# Shaping a minibinder against a glutaredoxin domain

This site poses a mixed chemical problem: exposed nonpolar side chains lie beside acidic residues and open loops. A binder must cover the greasy surface while compensating any polar groups it strips of water. The target is a glutaredoxin domain-containing protein from Suessiales, and the binder is a helical miniprotein of 94 residues.

Target: MACVAAMLRVPQRIGAQRVFGRTPAPRFCTSSLPVVEKATSLIKDHGCVIFSKSTCPFCALAKTAIQDDLGAKCHVLELDRDLDFKDMDTLQNHFLSTTGARSVPRVFIGGKFVGGGSEVSELHSSGQLKGMLEKVGAL

Starting binder: SDDDDVSEELMEELRKMIREMLRPFAKKNPKLFRRYMRRRFRRRFRRRNRRRNDDDFIDEAIKEFADMMLPEARTMLRSGATKEEIIQWVKDAG

Predicted complex (target, then binder):
């Protein structure tokens, strides 16, 4: 998991010149962890994704609203069954950084984070959840 | 030793954590919570029990969720997970 200095792209200079030629490698981490890459791909490739734990009551409530009540097509990754503890911890730390909490469920619709169990319950009760799922083709 | 090892202090702590996470959610979203519980635990929630008051229903739900989560916590402990990892695993379920 070490960061590696490499002779790759000069970064994103905000208007810094981008010269075609030999440049010293900017420092970058090869740090994109496989489980984070997997989660990112799932979010990108599916209209609805639930990151879940199979023993989590709040996850079960979100699945009930999305899959059972609405019948939506939604990809579920079960962190506690599909990942080991280290990958699970890594992914949940990633969600802390990107969504504000480690907790499950983490629900993504149309590539965007929509919330955890409470937020999904509210969207469902208000009727908004159905429209969101229809917009992305999950219904 | 038997399956009731010296880790029972951890299990009791986890049970309390489950209670604290579940009660506020059940109070905030009682209709969805009751629907999930009836669907998921049909054997335990017979027709006669459908009329339980909210406090009794929540207490049964806490017991059921503990029955579901604590065996997994024991498995994690046996597989080498630290107490801190298991506690965080339970926190992250809420």
């Amino acid at each position: 998991m070490a960061c590696v200095a490499a002779m790759l792209r000069v970064p994103q200079r905000i208007g810094a010149q981008r010269v075609f030629g030999r440049t010293p490698a900017p420092r970058f981490c090869t740090s994109s962890l496989p489980v984070v890459e997997k989660a990112t791909s799932l979010i990108k490739d599916h209209g609805c994704v639930i990151f879940s734990k199979s023993t989590c009551p709040f996850c079960a409530l979100a699945k009930t609203a999305i899959q059972d009540d609405l019948g939506a097509k939604c990809h579920v990754l079960e962190l506690d069954r599909d990942l080991d503890f280290k990958d699970m911890d890594t992914l949940q730390n990633h969600f802390l950084s990107t969504t504000g909490a480690r907790s499950v469920p983490r629900v993504f619709i149309g590539g965007k984070f929509v919330g955890g169990g409470s937020e999904v319950s509210e969207l469902h009760s208000s009727g908004q959840l159905k429209g969101m799922l229809e917009k992305v083709g999950a219904l | 030793s038997d399956d009731d090892d010296v880790s029972e202090e951890l299990m009791e702590e986890l049970r309390k954590m489950i209670r604290e996470m579940l009660r506020p959610f059940a109070k905030k979203n009682p209709k969805l919570f009751r629907r999930y519980m009836r669907r998921r635990f049909r054997r335990r929630f017979r027709r006669r029990n459908r009329r339980r008051n909210d406090d009794d229903f929540i207490d049964e739900a806490i017991k059921e969720f503990a029955d579901m989560m604590l065996p997994e916590a024991r498995t994690m402990l046996r597989s080498g997970a630290t107490k801190e990892e298991i506690i965080q695993w339970v926190k992250d379920a809420g």

All structures and effects on binding described here are computed predictions, not laboratory measurements. Each step makes substitutions in the template, the best binder so far, and they carry forward only if the variant replaces it.

## Step 1

Phe25Met alters a helix 1 residue resting on target Phe58 and Leu61, and Phe65Lys a helix 4 residue on target Pro57. The pair probably impairs binding, by this prediction, and is dropped. The variant has no reliable placement, perhaps because lysine brings charge to a nonpolar contact.

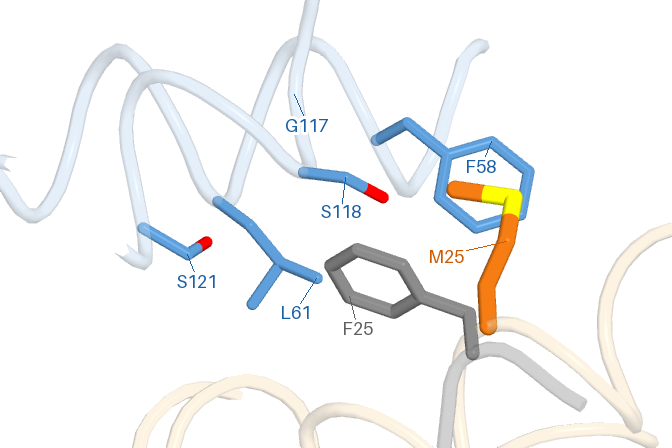
Phe25Met is overlaid on the earlier pose, old side chain gray and new orange, with target residues including Phe58 and Leu61 in blue. The close-ups each come from a single predicted structure, whose polar contacts are dashed; some don't hold up in repeat predictions, and the text doesn't count them.

## Step 2

Arg39His replaces helix 2's salt bridge partner for target Asp68, while Met68Ser shortens a helix 4 residue grazing target Thr55. This binder is predicted to underperform the template, which stays. No clear pose emerges, though histidine, shorter and mostly neutral, would plausibly weaken the bridge.

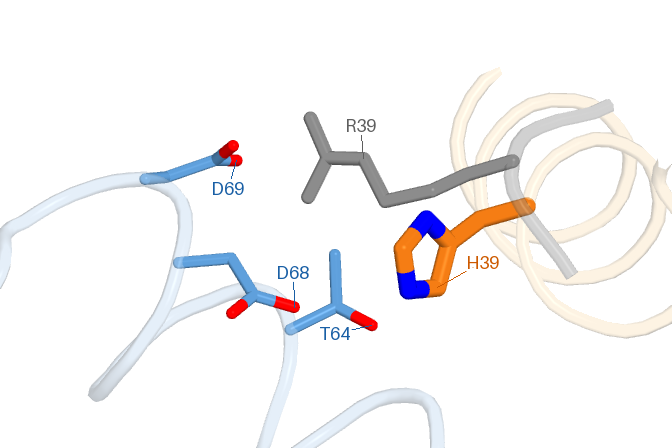
Arg39His is overlaid on the earlier pose near target Asp68 and Asp69.

## Step 3

Phe65His changes the ring on target Pro57, and Asp92Tyr a helix 5 residue hydrogen-bonded, backbone to backbone, with target Val104. As modelled, the variant may well bind less tightly, and it is set aside. Its position is uncertain, and either a more polar ring or the lost charge could be responsible.

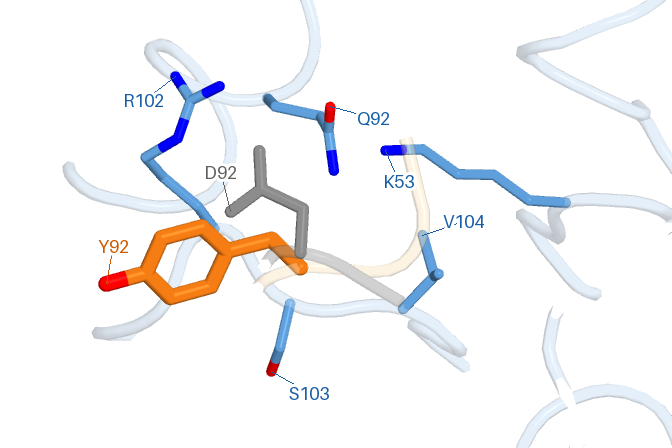
Asp92Tyr is overlaid on the earlier pose near target Lys53 and Val104.

## Step 4

Asp92Tyr, by target Val104, now accompanies Glu85Leu, at a helix 5 position without steady target contact. With both in place, predicted binding falls, and the template stands. No dependable pose results, but suspicion turns to the recurring Asp92Tyr.

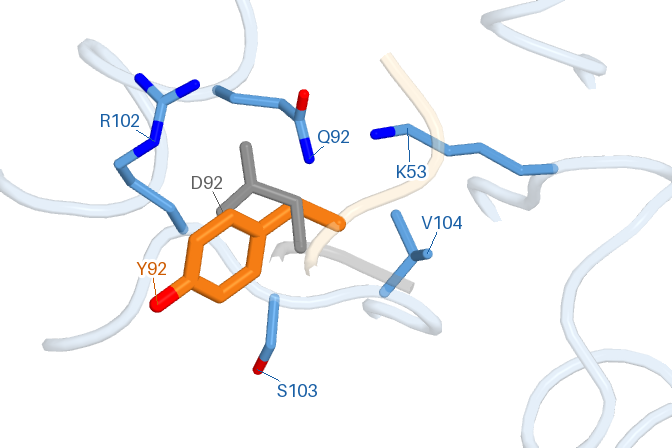
Asp92Tyr is superimposed on the earlier pose beside target Arg102, Ser103 and Val104.

## Step 5

Leu22Pro changes a helix 1 residue brushing target Phe58, and Asp92Phe puts another ring by target Val104. Introducing them is expected to lower binding, so neither is kept. The complex is unresolved. Proline lacks the amide hydrogen a helix uses, so it may disturb the fold.

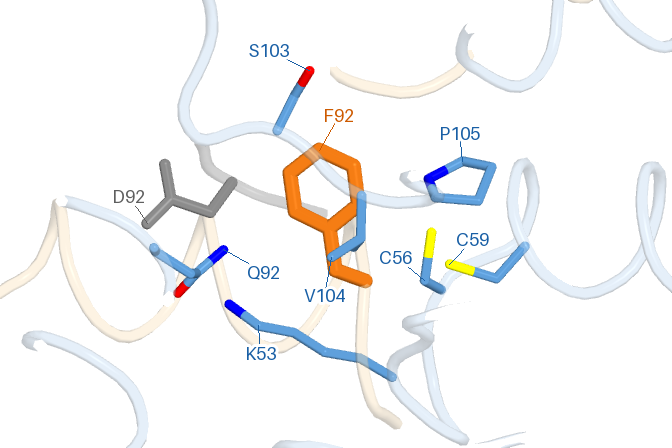
Asp92Phe is overlaid on the earlier pose near target Val104 and Pro105.

## Step 6

Ala81Pro affects a loop residue with no lasting target contact, and Asp92Leu the partner of target Val104. If they go ahead, the template is predicted to remain the better binder. The variant cannot be placed reliably. If position 92 is at fault, the trouble extends beyond aromatic rings.

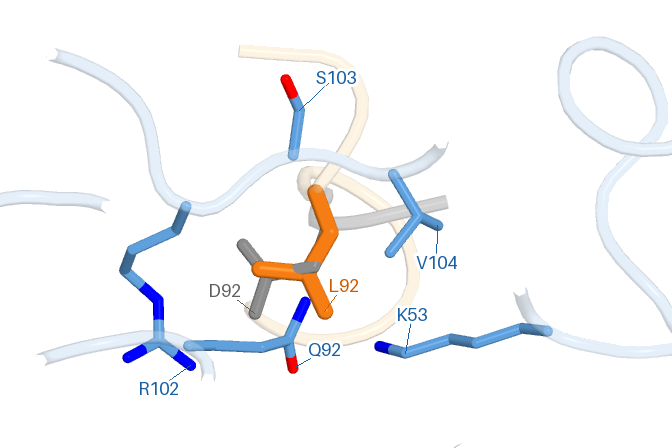
Asp92Leu is overlaid on the earlier pose near target Lys53 and Val104.

## Step 7

Phe25Leu trims the side chain on target Phe58 and Leu61, and Asn29His changes a nearby loop residue without a steady partner. The prediction is that they probably improve binding greatly, and the variant becomes the template.

The pose shifts. Leu25 keeps both contacts and adds target Ser118, while His29 lies against target Ser121 and Glu122 and hydrogen-bonds to Ser125. Binder Lys28 gains a salt bridge with target Glu122. Histidine's flat, polar ring seems suited to this polar helix, although the two contributions cannot be separated.

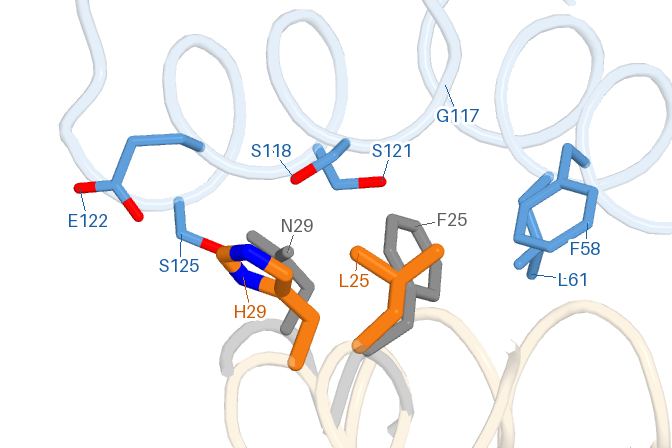
Phe25Leu and Asn29His appear by target Phe58, Leu61, Glu122 and Ser125, with the old binder laid onto the new pose.

## Step 8

Tyr36Asn removes a helix 2 ring from target Ala60 and Thr64, and Lys63Arg changes a helix 4 residue lacking stable contact. This binder underperforms the template in the prediction and is discarded. Asn36 meets target Ala60 and Leu61, but binder Phe65 loses Leu61, and binder Arg35 loses its hydrogen bond to the target's Asp68 backbone. Asparagine may cover this surface too thinly.

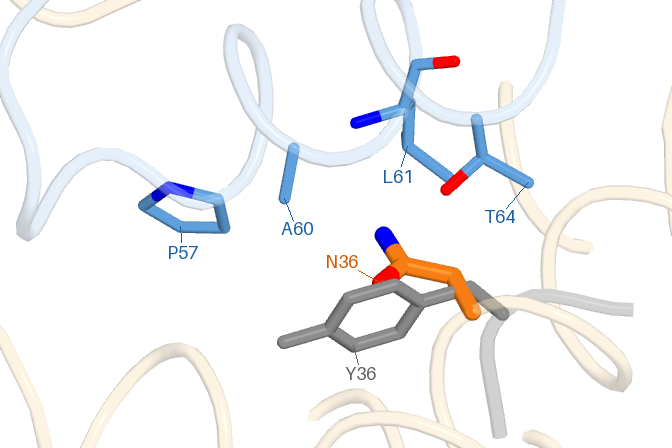
Tyr36Asn is shown with target Ala60, Leu61 and Thr64.

## Step 9

Ala81Phe and Glu85Ile add hydrophobic side chains in a loop and helix 5, where neither old residue steadily touches the target. The computed variant may well bind less tightly, so the template holds. Neither new residue engages the target, and the contacts leave the loss unexplained.

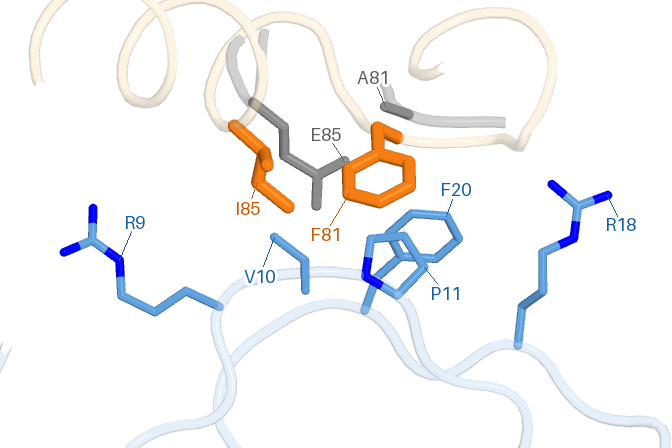
Ala81Phe and Glu85Ile are shown with target Val10, Pro11 and Phe20.

## Step 10

Arg35Gln neutralizes a helix 2 residue that bridges to target Asp69 and contacts Thr64 and Asp68. Phe65Tyr adds a hydroxyl to the ring on target Pro57 and Leu61. With these in place, modelled binding falls sharply, and both are dropped.

Gln35 merely grazes target Thr64. Tyr65 hydrogen-bonds to the target's Thr55 backbone but leaves Leu61, and binder His29 loses its bond to target Ser125. The new hydrogen bond apparently cannot repay these losses.

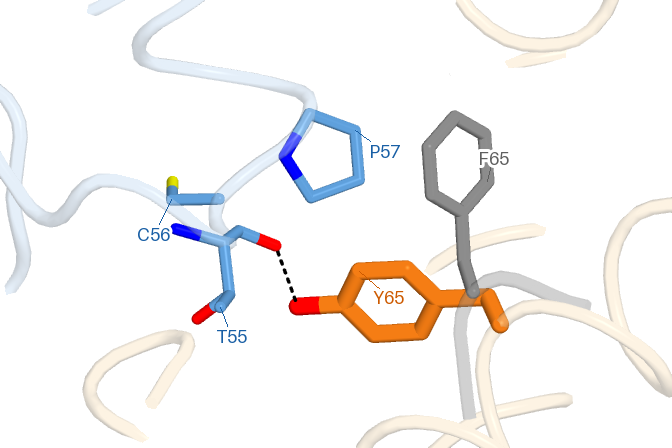
Phe65Tyr appears by target Thr55 and Pro57, with the old binder laid onto the new pose.

## Step 11

Phe33Arg and Tyr36Ser replace helix 2 rings, the former on target Leu61 and the latter on Ala60 and Thr64. Introducing them is predicted to lower binding greatly, and the template stays. No trustworthy pose remains, plausibly because polar side chains cover this largely nonpolar patch poorly.

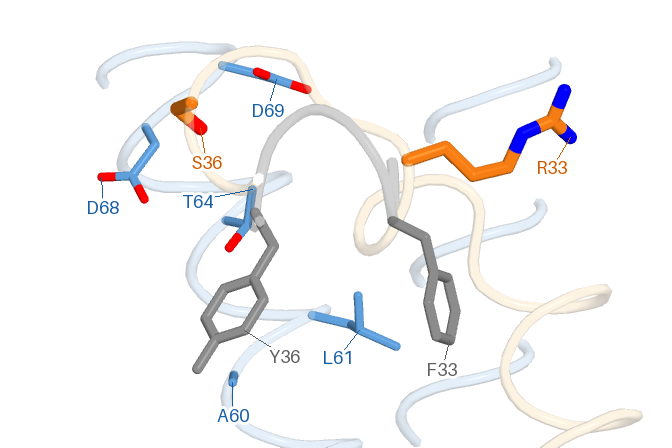
Phe33Arg and Tyr36Ser are overlaid on the earlier pose near target Ala60, Leu61 and Thr64.

## Step 12

Leu22Ile reshapes the side chain on target Pro57 and Phe58, and Phe33Tyr adds a hydroxyl to the ring on target Leu61. With both adopted, the template is expected to be far outperformed, so the variant replaces it.

Ile22 retains only target Phe58, and Tyr33 stays on Leu61. As the pose shifts, binder Phe65 reaches target Phe58, binder Met68 reaches target Pro57, and binder His29 hydrogen-bonds to target Glu122, while some other contacts lapse. The gain may come from reseating the whole interface.

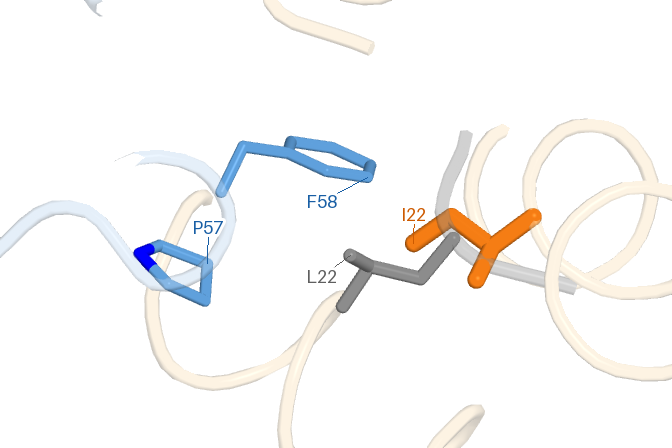
Leu22Ile is shown with target Pro57 and Phe58.

## Step 13

Glu72Leu removes helix 4's salt bridge to target Lys53. Asp92Asn neutralizes a residue that touches target Ala101 and makes a backbone hydrogen bond to Arg106. By the prediction, they probably impair binding severely, and neither is retained. The pose is uncertain, but losing acids near basic target residues is a plausible cause.

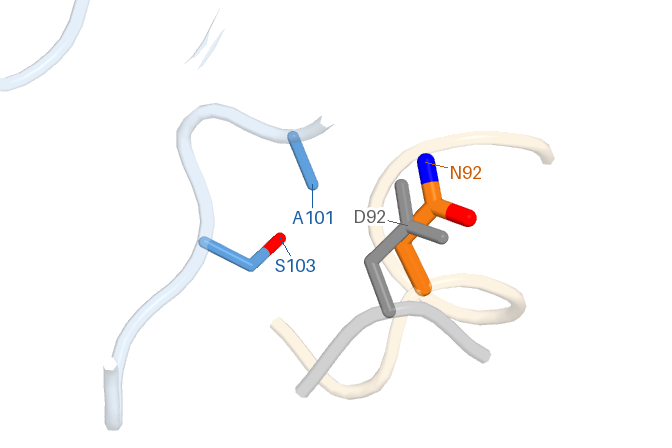
Asp92Asn is overlaid on the earlier pose near target Ala101 and Ser103.

## Step 14

Leu32Gln changes a helix 2 residue nestled among target Leu61, Thr64, Ala65 and Ser121, while Asp92Tyr returns beside target Ala101 and Arg106. This binder is predicted to fall far short of the template and is dropped. It finds no convincing pose. Burying glutamine's amide may be costly, though Asp92Tyr could also explain the result.

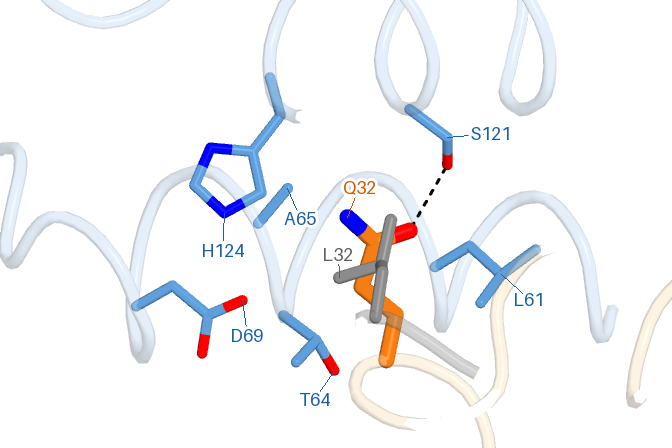
Leu32Gln is shown with target Leu61, Thr64, Ala65 and Ser121.

## Step 15

Met68Gln alters a contact with target Pro57, and Trp89Ile a helix 5 residue that lies on target Ser103 and makes a backbone hydrogen bond to it. The modelled variant may well bind far less tightly, so the template stays. Gln68 still touches target Pro57, but Ile89 has no steady contact, and binder Asp92 loses its bond to target Arg106. Tryptophan's broad ring may help seat helix 5.

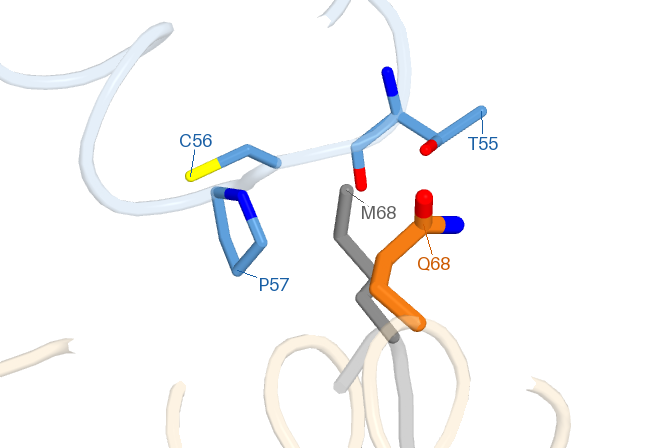
Met68Gln is shown with target Thr55, Cys56 and Pro57.

## Step 16

Phe65Tyr changes the ring on target Pro57, Phe58 and Leu61. Gly94Ala adds a methyl to the binder's terminal residue, whose backbone bonds to those of target Gly117 and Ser118. With both in place, predicted binding drops steeply, and they are discarded. Without a reliable pose, a buried hydroxyl and a crowded terminus both remain possible causes.

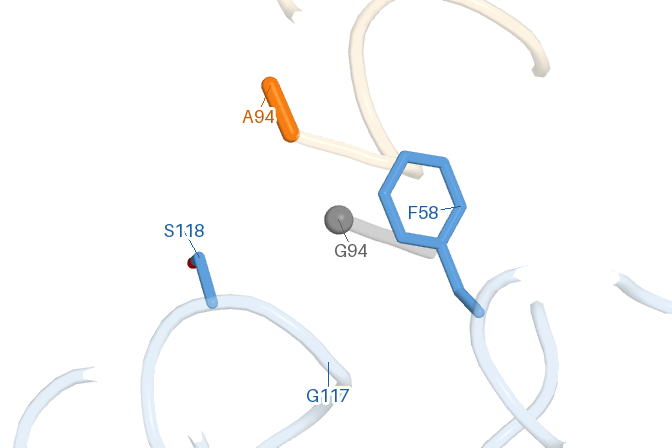
Gly94Ala is overlaid on the earlier pose near target Phe58, Gly117 and Ser118.

## Step 17

Leu25Met lengthens a side chain on target Phe58, and Phe41Tyr changes a loop residue without stable target contact. Introducing them is expected to raise binding, and the variant becomes the template. Met25 keeps target Phe58, binder Ala93 joins it there, and Tyr41 finds no steady partner. Flexible methionine may fit better, which would point to Phe65Lys in step 1, but neither step isolates it.

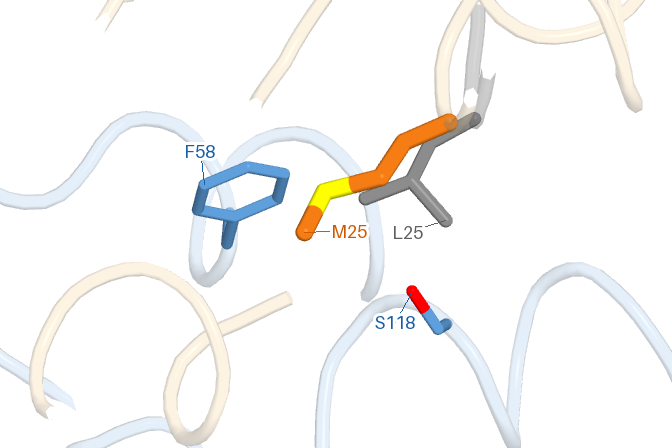
Leu25Met is shown with target Phe58 and Ser118.

## Step 18

Asp4Arg reverses a charge in a loop position lacking steady contact, and Lys28Arg swaps helix 1's salt bridge partner for target Glu122. If they go ahead, the template is predicted to be roughly matched, so it stays. Arg28 preserves the bridge and Arg4 remains unengaged, suggesting that either positive side chain serves at position 28.

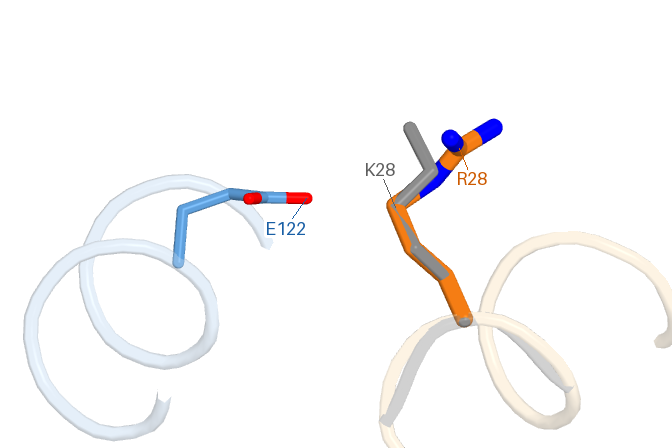
Lys28Arg is shown with target Glu122.

## Step 19

Arg15Lys changes a helix 1 residue with no steady partner, and Tyr36Asn removes the ring on target Ala60 and Leu61. As computed, the pair probably impairs binding greatly, and it is dropped. Lys15 stays unengaged. Asn36 hydrogen-bonds to target Thr64, but the binder loses its bridge to target Lys53 and backbone bonds to Gly117. The ring may support the wider pose.

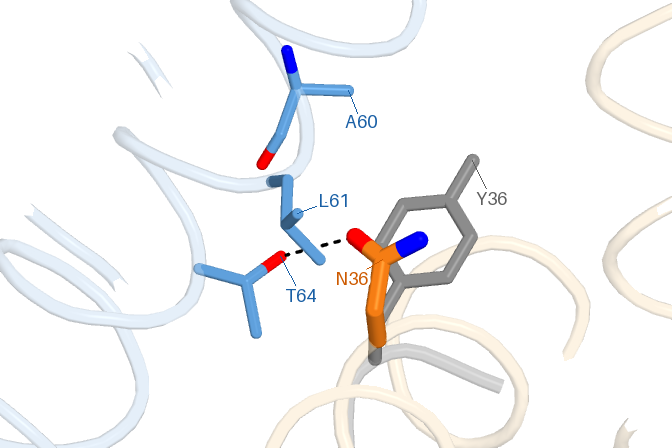
Tyr36Asn is shown beside target Ala60, Leu61 and Thr64.

## What this target wants from a binder

The best design comes from step 17 and is predicted to bind far better than the start. It carries Leu22Ile, Phe25Met, Asn29His, Phe33Tyr and Phe41Tyr.

Final binder: SDDDDVSEELMEELRKMIREMIRPMAKKHPKLYRRYMRRRYRRRFRRRNRRRNDDDFIDEAIKEFADMMLPEARTMLRSGATKEEIIQWVKDAG

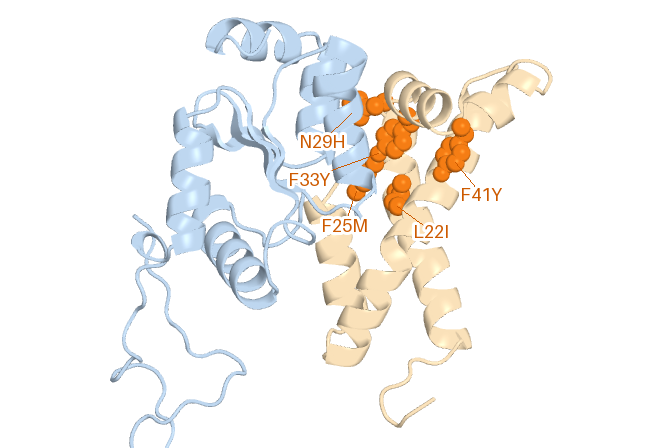
The final complex shows the target in pale blue and the binder in pale orange, with side chains that differ from the start as orange spheres.

The predictions favor hydrophobic cover over target Pro57, Phe58 and Leu61. The binder supplies it with aliphatic Ile22, Met25, Leu32, Met68 and Met69, and aromatic Tyr33, Tyr36 and Phe65.

Around that core, they favor complementary polar groups: histidine at binder position 29 for target Glu122 and Ser125, lysine or arginine at 28 for Glu122, arginines at 35 and 39 by Asp69 and Asp68, and glutamate at 72 for Lys53. At the binder's C-terminal end, they favor keeping Trp89, Asp92 and the small Ala93 and Gly94, which make backbone hydrogen bonds with the target.

They disfavor small polar residues at binder position 36, more polar ones at 32 or 65, and arginine at 33. Every variant replacing Asp92 also fares worse, although its backbone bonding does not explain why. Because all substitutions come in pairs, each single-position preference remains an inference.